A surface made largely of loops, with greasy side chains scattered among charged ones, asks a binder to solve two chemical problems at once. It must shield nonpolar atoms from water while giving nearby polar groups something to pair with. Such a surface is the site considered here, on a DUF3892 domain-containing protein from Algoriphagus.

The target sequence is: MKRLRILCAKKISEGPLVGSITHVGGVNGTGDKWTISTKEAIEGINSRTWEFYITENREELQVIVCTSTDSESILSAKGHGYLHNLLEDLPECP

The starting design, a helical minibinder of 85 residues, is: SRVYESDEEKRRMLRKVVKEMVEKFKEGREIREILEEYSDHNLSPKDIRHEIRMYYRSLYLKGGSKELLEAAMKMRKEHERVYFQ

Backbone model:
Amino acid sequence: MKRLRILCAKKISEGPLVGSITHVGGVNGTGDKWTISTKEAIEGINSRTWEFYITENREELQVIVCTSTDSESILSAKGHGYLHNLLEDLPECP
Amino acid sequence: SRVYESDEEKRRMLRKVVKEMVEKFKEGREIREILEEYSDHNLSPKDIRHEIRMYYRSLYLKGGSKELLEAAMKMRKEHERVYFQ
Repeated sequence: MKRLRILCAKKISEGPLVGSITHVGGVNGTGDKWTISTKEAIEGINSRTWEFYITENREELQVIVCTSTDSESILSAKGHGYLHNLLEDLPECP
Repeated sequence: SRVYESDEEKRRMLRKVVKEMVEKFKEGREIREILEEYSDHNLSPKDIRHEIRMYYRSLYLKGGSKELLEAAMKMRKEHERVYFQ
């Protein structure tokens, strides 16, 4: 299983789903930039092909798959004391 | 100021407050005035922003009130302008 740090996200810019994360991205151990869709990331987590993390205040926080009440799966990273998804605070991917 | 005994209690209050804020915003009230009414609830701007997004996303996906959806999306824009610009 490959462990990858997420450094950035792409978010919907307009419409009723504005702010929803569509892609995540980062840099692998050899310096290569990668960007994948939320769907691909979820599939990779669920198949145990990948795991993802972010860094917050020098801590590694696991990215998990959450299922909403609408049966939609999303990527989430929850920090201690935060109620929001910390992936929302990531800068936009180039 | 309100003190919450758990994250679960805080989340329930945040959901309730955001729904109330959207209703007040739909009635034409100014965003700063609305947020001042809830200043004693100790809800951060980032948590409010997230919950507004979750609220209108749910309205859209579940086919909820178009008027509430439009109000929530407009309120999100105004909240962003005031607190994150």

All structures here are predicted, and all changes in binding are computed from them rather than measured. The binder initially meets the target mostly through helix 3, with help from helices 1 and 4. Each design is made from, and compared with, the best one so far, called the parent.

The first substitution, E27K, reverses the charge of a helix 1 glutamate that has no stable contact with the target. Given E27K, the design is expected to fall short of the parent in binding. The lysine cannot be placed reliably, so contacts offer no explanation, and E27 stays.

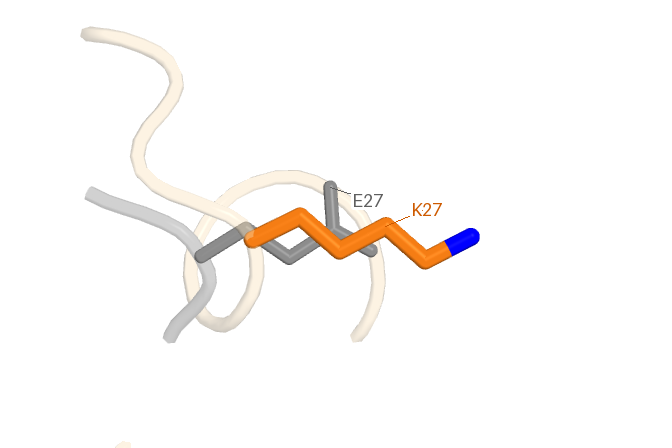
E27K is shown with the old side chain in gray and the new in orange; target residues, blue in these close-ups, are too distant to appear here. Dashes in these pictures mark polar contacts in a single prediction; the text counts only contacts that most of the models share.

Y56M and S58E change helix 3 together. Y56 rests against target P16 and V18 and hydrogen-bonds to the V18 backbone, while S58 only grazes target D70. In the model, this design looks like a far better binder than the parent, and it becomes the new parent.

M56 keeps just the P16 contact, and E58 grazes target T69. Binder L69 now reaches P16, binder R57 switches its salt bridge from target E72 to D70, and binder R11 loses its hydrogen bond to the target L83 backbone. A flexible methionine may let the helices settle around the proline, but neither substitution can be credited alone.

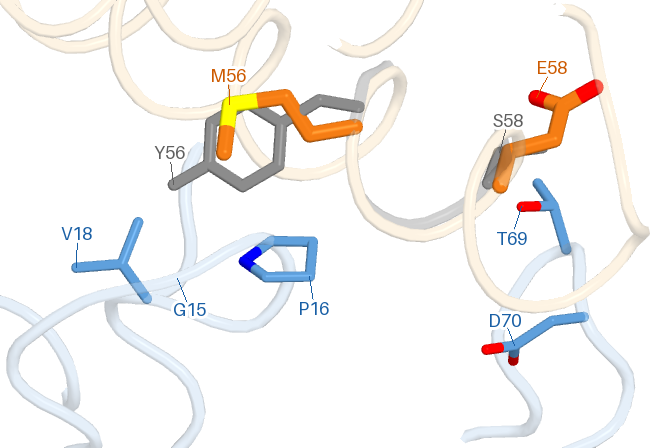
Y56M and S58E are shown with target G15, P16, V18, T69 and D70.

D47E lengthens an acidic side chain in helix 3 that touches target L83 and hydrogen-bonds to its backbone and to target H84. Put simply, D47E is predicted to leave the binder sticking about as tightly as before. E47 touches L83 without either hydrogen bond, while binder R57 regains its salt bridge to target E72, perhaps compensating. The parent keeps D47.

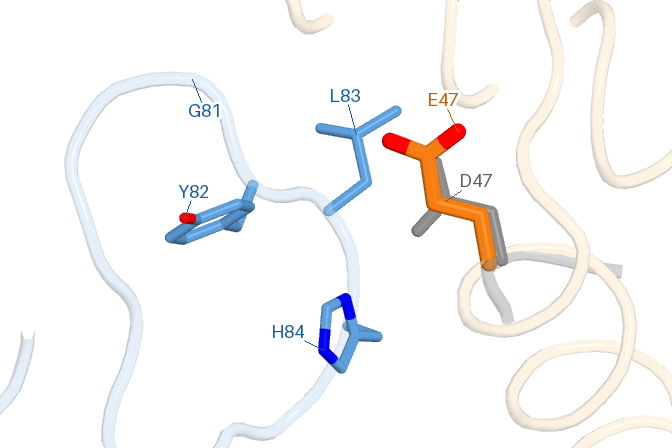
D47E is shown with target G81, Y82, L83 and H84.

R57N shortens and neutralizes a helix 3 arginine that lies against target L17 and D70, forming a salt bridge with D70 and a hydrogen bond with target S20. With this substitution, binding is expected to fall below the parent's.

N57 still touches L17 and hydrogen-bonds to the target P16 backbone. Binder K62 takes up a salt bridge with D70, while binder L61 loses contact there. Arginine's reach and charge probably suit this acidic loop better, and it is retained.

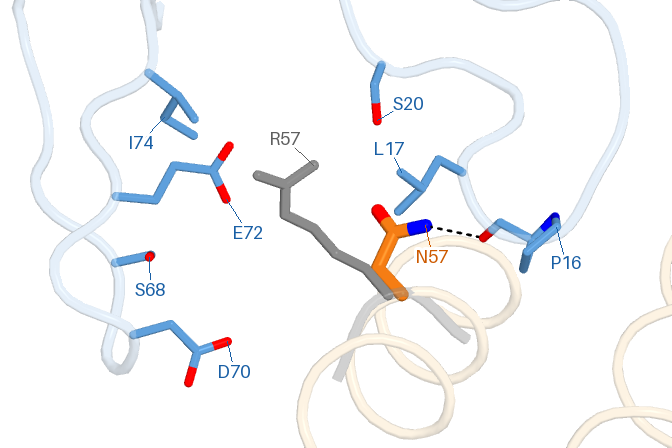
R57N is shown among target residues including P16, L17, S20, D70 and E72.

In helix 1, R11W replaces an arginine that sits near the like charge of target K78. The modelled design looks like neither a better nor a worse binder than the parent. W11 only brushes target L83, and binder R57 pairs with target E72. Any relief from repulsion seems small, and the large ring finds little to cover, so R11 stays.

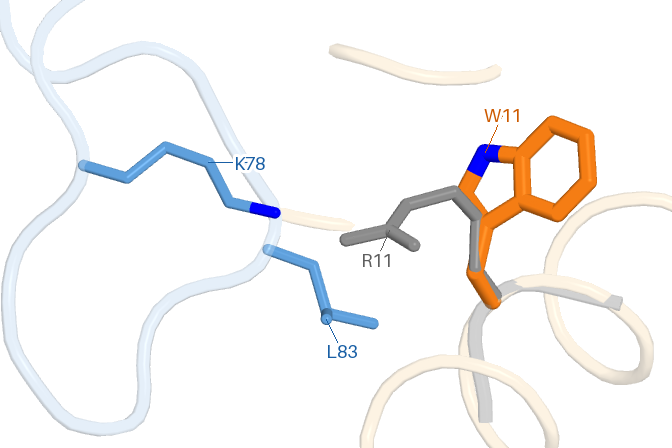
R11W is shown with target K78 and L83.

D47H puts an imidazole in place of the helix 3 aspartate that hydrogen-bonds to target H84 and the L83 backbone. The binder is computed to hold on much as before. H47 keeps the backbone bond and lies against both residues. Elsewhere, binder D7 bonds to the target G81 backbone and binder R57 pairs with target E72, but binder R53 loses its salt bridge to target E88. These changes may cancel, and the parent stands.

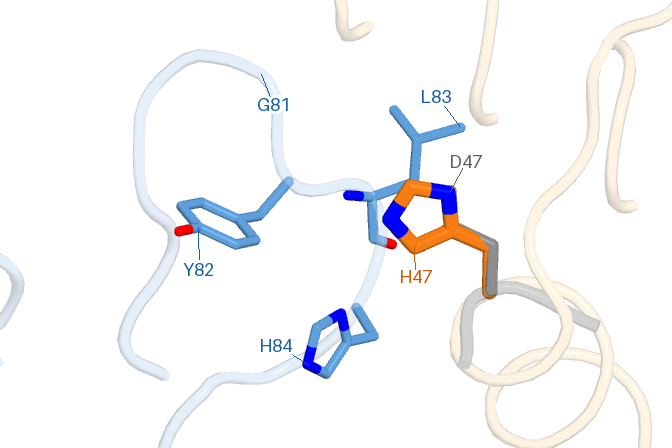
D47H is shown beside target G81, Y82, L83 and H84.

E30D, in a loop, and L35V, in helix 2, each shorten a side chain with no lasting target contact. Given this pair, the design is expected to roughly equal the parent. Neither new residue engages the target, and although binder D7 slips off target L83, that appears to cost little. Neither substitution is kept.

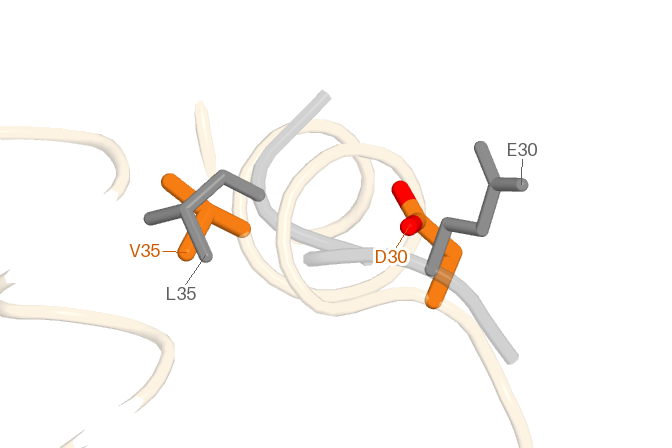
E30D and L35V are shown, with no target residue near enough to draw.

S39K adds a positive charge to helix 2, at a serine that makes no consistent contact with the target. The S39K design looks like a better binder in the prediction and becomes the parent. K39 has no steady partner either, though binder R11 now leans on target L83. A longer-range attraction to the acidic site is conceivable, but direct contacts do not explain the gain.

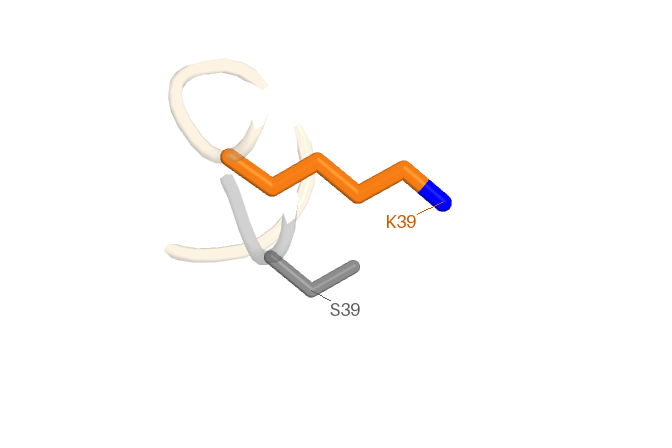
S39K is shown, with no target residue in drawing range.

R49Y and H50L alter neighbors in helix 3. R49 forms a salt bridge with target D89, while H50 lies against target H84 and hydrogen-bonds to target E88. Together, the substitutions are predicted to make the binder stick less tightly.

Y49 finds no stable partner, and L50 keeps only the H84 contact. Binder R11 and L14 leave target L83 and binder K46 stops resting on H84, although binder R53 and R57 gain contacts with target V18. Giving up polar links to E88 and D89 is a plausible cause, but the substitutions' effects cannot be separated. Both are dropped.

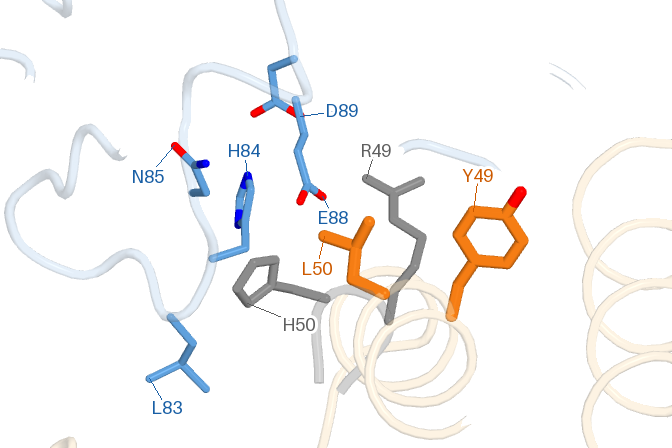
R49Y and H50L are shown with target L83, H84, N85, E88 and D89.

K10R preserves the charge of a helix 1 lysine that rests on target L83. With arginine here, the design is expected to bind about as well as the parent. R10 keeps that contact and adds a hydrogen bond to the target G81 backbone. Such a bond may do little more than replace one to water, and K10 stays.

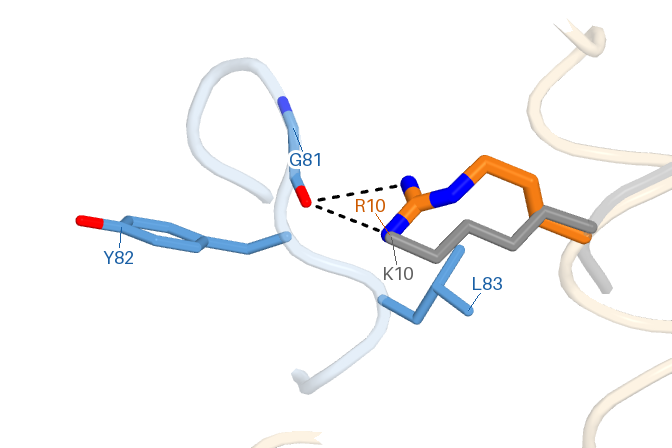
K10R is shown with target G81, Y82 and L83.

D7E extends a helix 1 aspartate that forms a salt bridge with target K78 and touches target L83. As modelled, this design looks like a better binder than the parent and takes its place. E7 keeps the salt bridge and gives up the L83 contact. Glutamate generally suits a helix better than aspartate, which might account for a gain that brings no new contact.

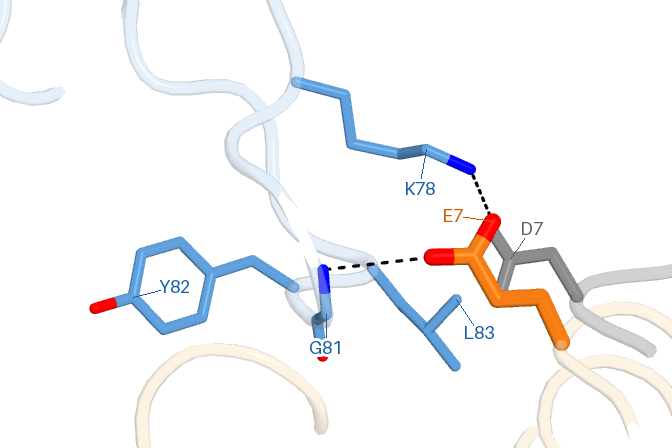
D7E is shown with target K78, G81, Y82 and L83.

K10R is now made in the parent carrying E7, where K10 still rests on target L83. In short, the predicted grip on the target is about the same. R10 again touches L83 and bonds to the target G81 backbone, while binder R11 sits near the like charge of target K78. The extra bond again seems to offer no net benefit, and the lysine remains.

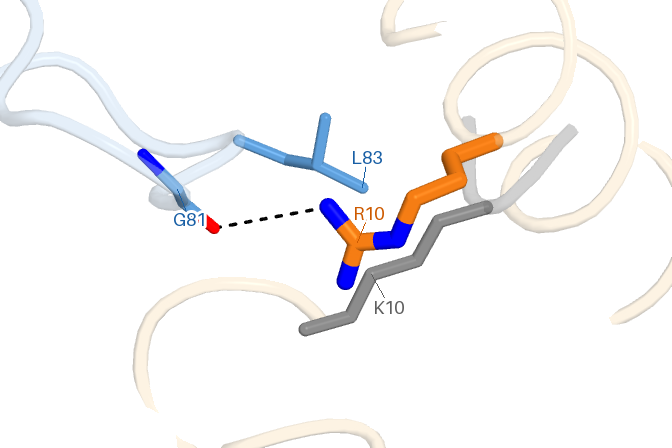
K10R is shown beside target G81 and L83.

L43F places an aromatic ring in a binder loop, where leucine has no regular contact with the target. Given L43F, binding is expected to stay level with the parent's. F43 also fails to engage the target, probably the reason it matters little, although binder R11 gains a hydrogen bond to the target L83 backbone. The parent is unchanged.

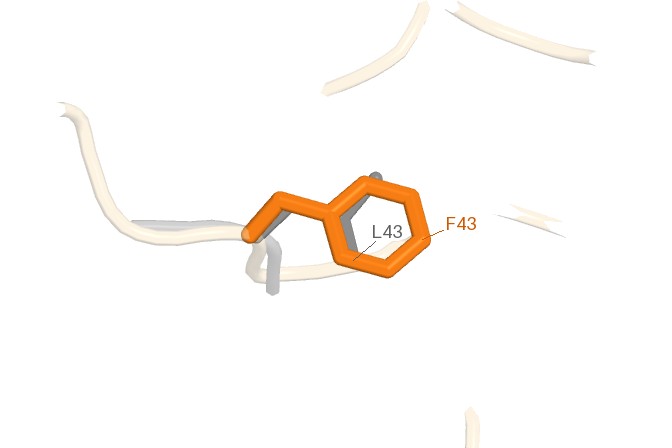
L43F is shown, with no target residue close enough to include.

D47N swaps a carboxylate for a similarly sized amide in helix 3. In this parent, D47 touches target L83 and hydrogen-bonds to the backbones of L83 and H84, as well as to the H84 side chain. The design looks like a far worse binder in the model and is discarded.

N47 keeps only the L83 contact. Binder L14 leaves L83, binder K62 leaves target D70, and binder R11 lies near target K78. In an earlier parent, glutamate kept the charge and histidine kept a hydrogen bond, and both were tolerated. Asparagine may suffer because it keeps neither.

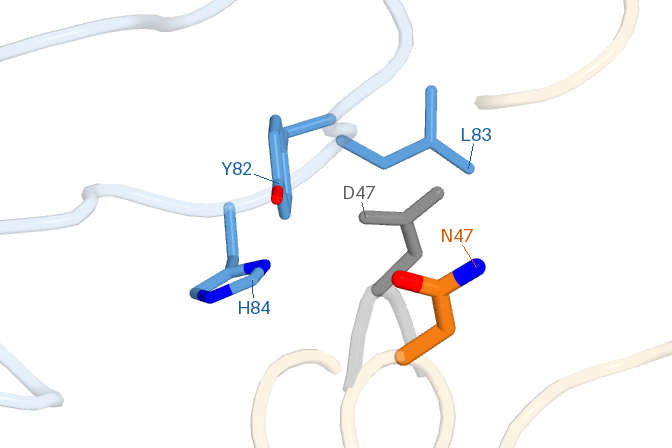
D47N is shown with target Y82, L83 and H84.

E7I puts a branched hydrocarbon in place of the helix 1 glutamate paired with target K78. The binder is predicted to stick about as tightly as it does with E7. I7 trades the salt bridge for close contact with target G81 and L83, suggesting that nonpolar packing can stand in for charge pairing here. E7 is retained.

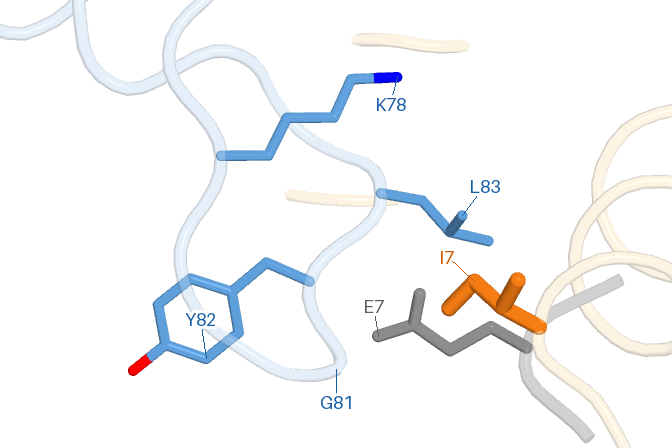
E7I is shown with target K78, G81, Y82 and L83.

M56F brings an aromatic ring to the helix 3 position where methionine lies against target P16. Given M56F, the design is expected to fall far short of the parent. F56 still touches P16, but binder R53, Y60 and K62 lose their packing against target G19, L17 and D70, respectively. A rigid ring may keep the helix from seating well, which would also fit the gain when tyrosine was replaced. M56 stays.

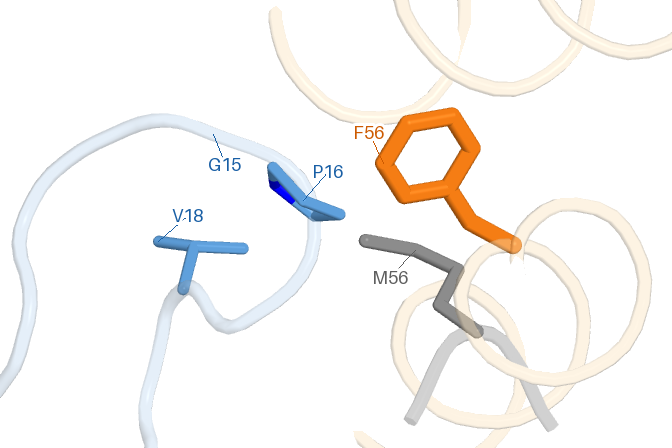
M56F is shown with target G15, P16 and V18.

R11F and H50L make helices 1 and 3 more hydrophobic. R11 leans on target L83, while H50 touches target H84 and hydrogen-bonds to target E88. The computed design looks like a much worse binder than the parent and is set aside.

F11 hardly reaches L83, and L50 touches H84 without bonding to E88. Binder L14 also loses L83, and binder D47 loses its bond to the H84 side chain. H50L has now appeared in two pairs predicted to weaken binding, which makes it a suspect, though neither pair isolates it.

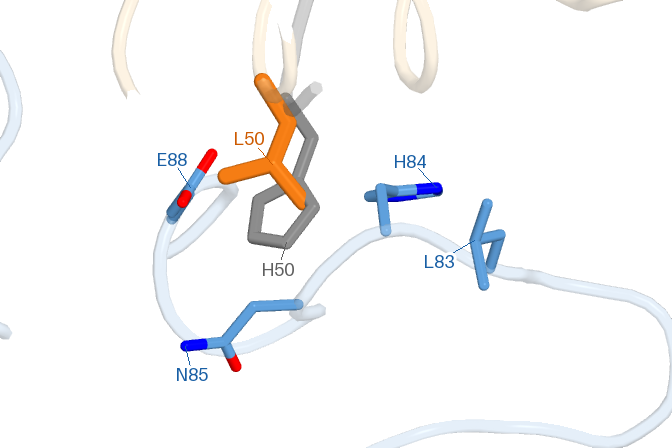
The H50L substitution of this pair is shown with target L83, H84, N85 and E88.

K10R and M13Y enlarge two side chains in helix 1, where K10 lies against target L83 and M13 has no lasting contact with the target. Put simply, the pair is predicted to leave the binder sticking much as before. R10 once more touches L83 and bonds to the target G81 backbone, while Y13 finds no regular partner. Since K10R alone makes little difference, the tyrosine probably adds little too, and neither is kept.

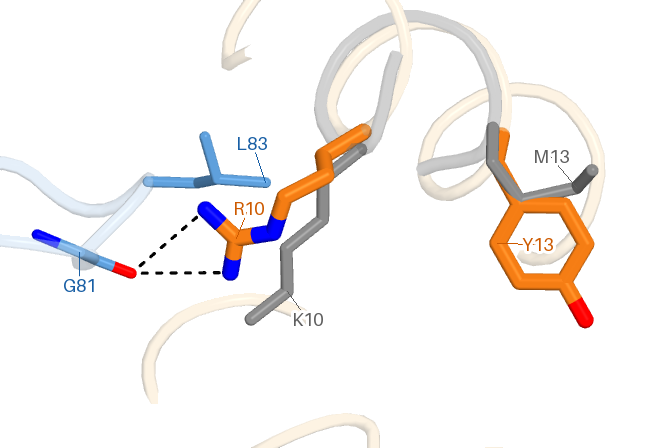
K10R and M13Y are shown with target G81 and L83.

H50F puts a nonpolar ring in place of the helix 3 histidine that touches target H84 and hydrogen-bonds to target E88. Given H50F, the design is expected to roughly match the parent in binding. F50 loses the hydrogen bond but spreads across target H84, N85 and E88, so broader packing, which leucine does not provide, apparently makes up for it. H50 is kept.

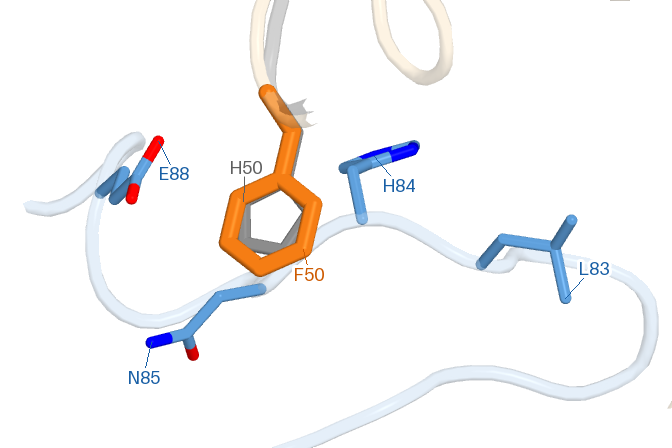
H50F is shown with target L83, H84, N85 and E88.

The best design overall carries D7E, S39K, Y56M and S58E. It is predicted to bind far better than the starting design, and its interface is modelled with confidence.

Its sequence is: SRVYESEEEKRRMLRKVVKEMVEKFKEGREIREILEEYKDHNLSPKDIRHEIRMYMRELYLKGGSKELLEAAMKMRKEHERVYFQ

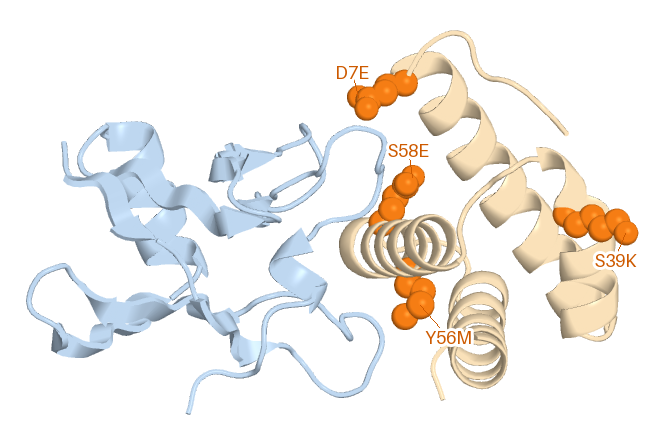
The final complex is shown with the target in pale blue, the binder in pale orange and the side chains that differ from the start as orange spheres.

Against this target, the predictions favor a binder that covers two nonpolar patches and pairs with the charges around them. Binder M56, Y60, L69 and M73 gather around target P16, and position 56 appears to want a flexible nonpolar chain rather than an aromatic ring. Binder K10, R11 and L14 cover target L83. Nearby, position 7 does better with glutamate than aspartate opposite target K78, and isoleucine serves about as well as glutamate.

Along helix 3, the favored design offers long, positive side chains to the target's acids: K46 and R49 to D89, R53 to E88, and R57 to the loop bearing D70 and E72. Position 47 suits an aspartate bonded to target L83 and H84, with glutamate and histidine tolerated in an earlier parent. Position 50 suits a flat ring, either histidine or phenylalanine.

The predictions argue against asparagine at 47 or 57, phenylalanine at 56, lysine at 27, and leucine at 50 combined with R49Y or R11F. They also caution against judging by contacts alone, since the extra hydrogen bond from R10 brings no computed gain, while K39 brings one without any steady contact of its own.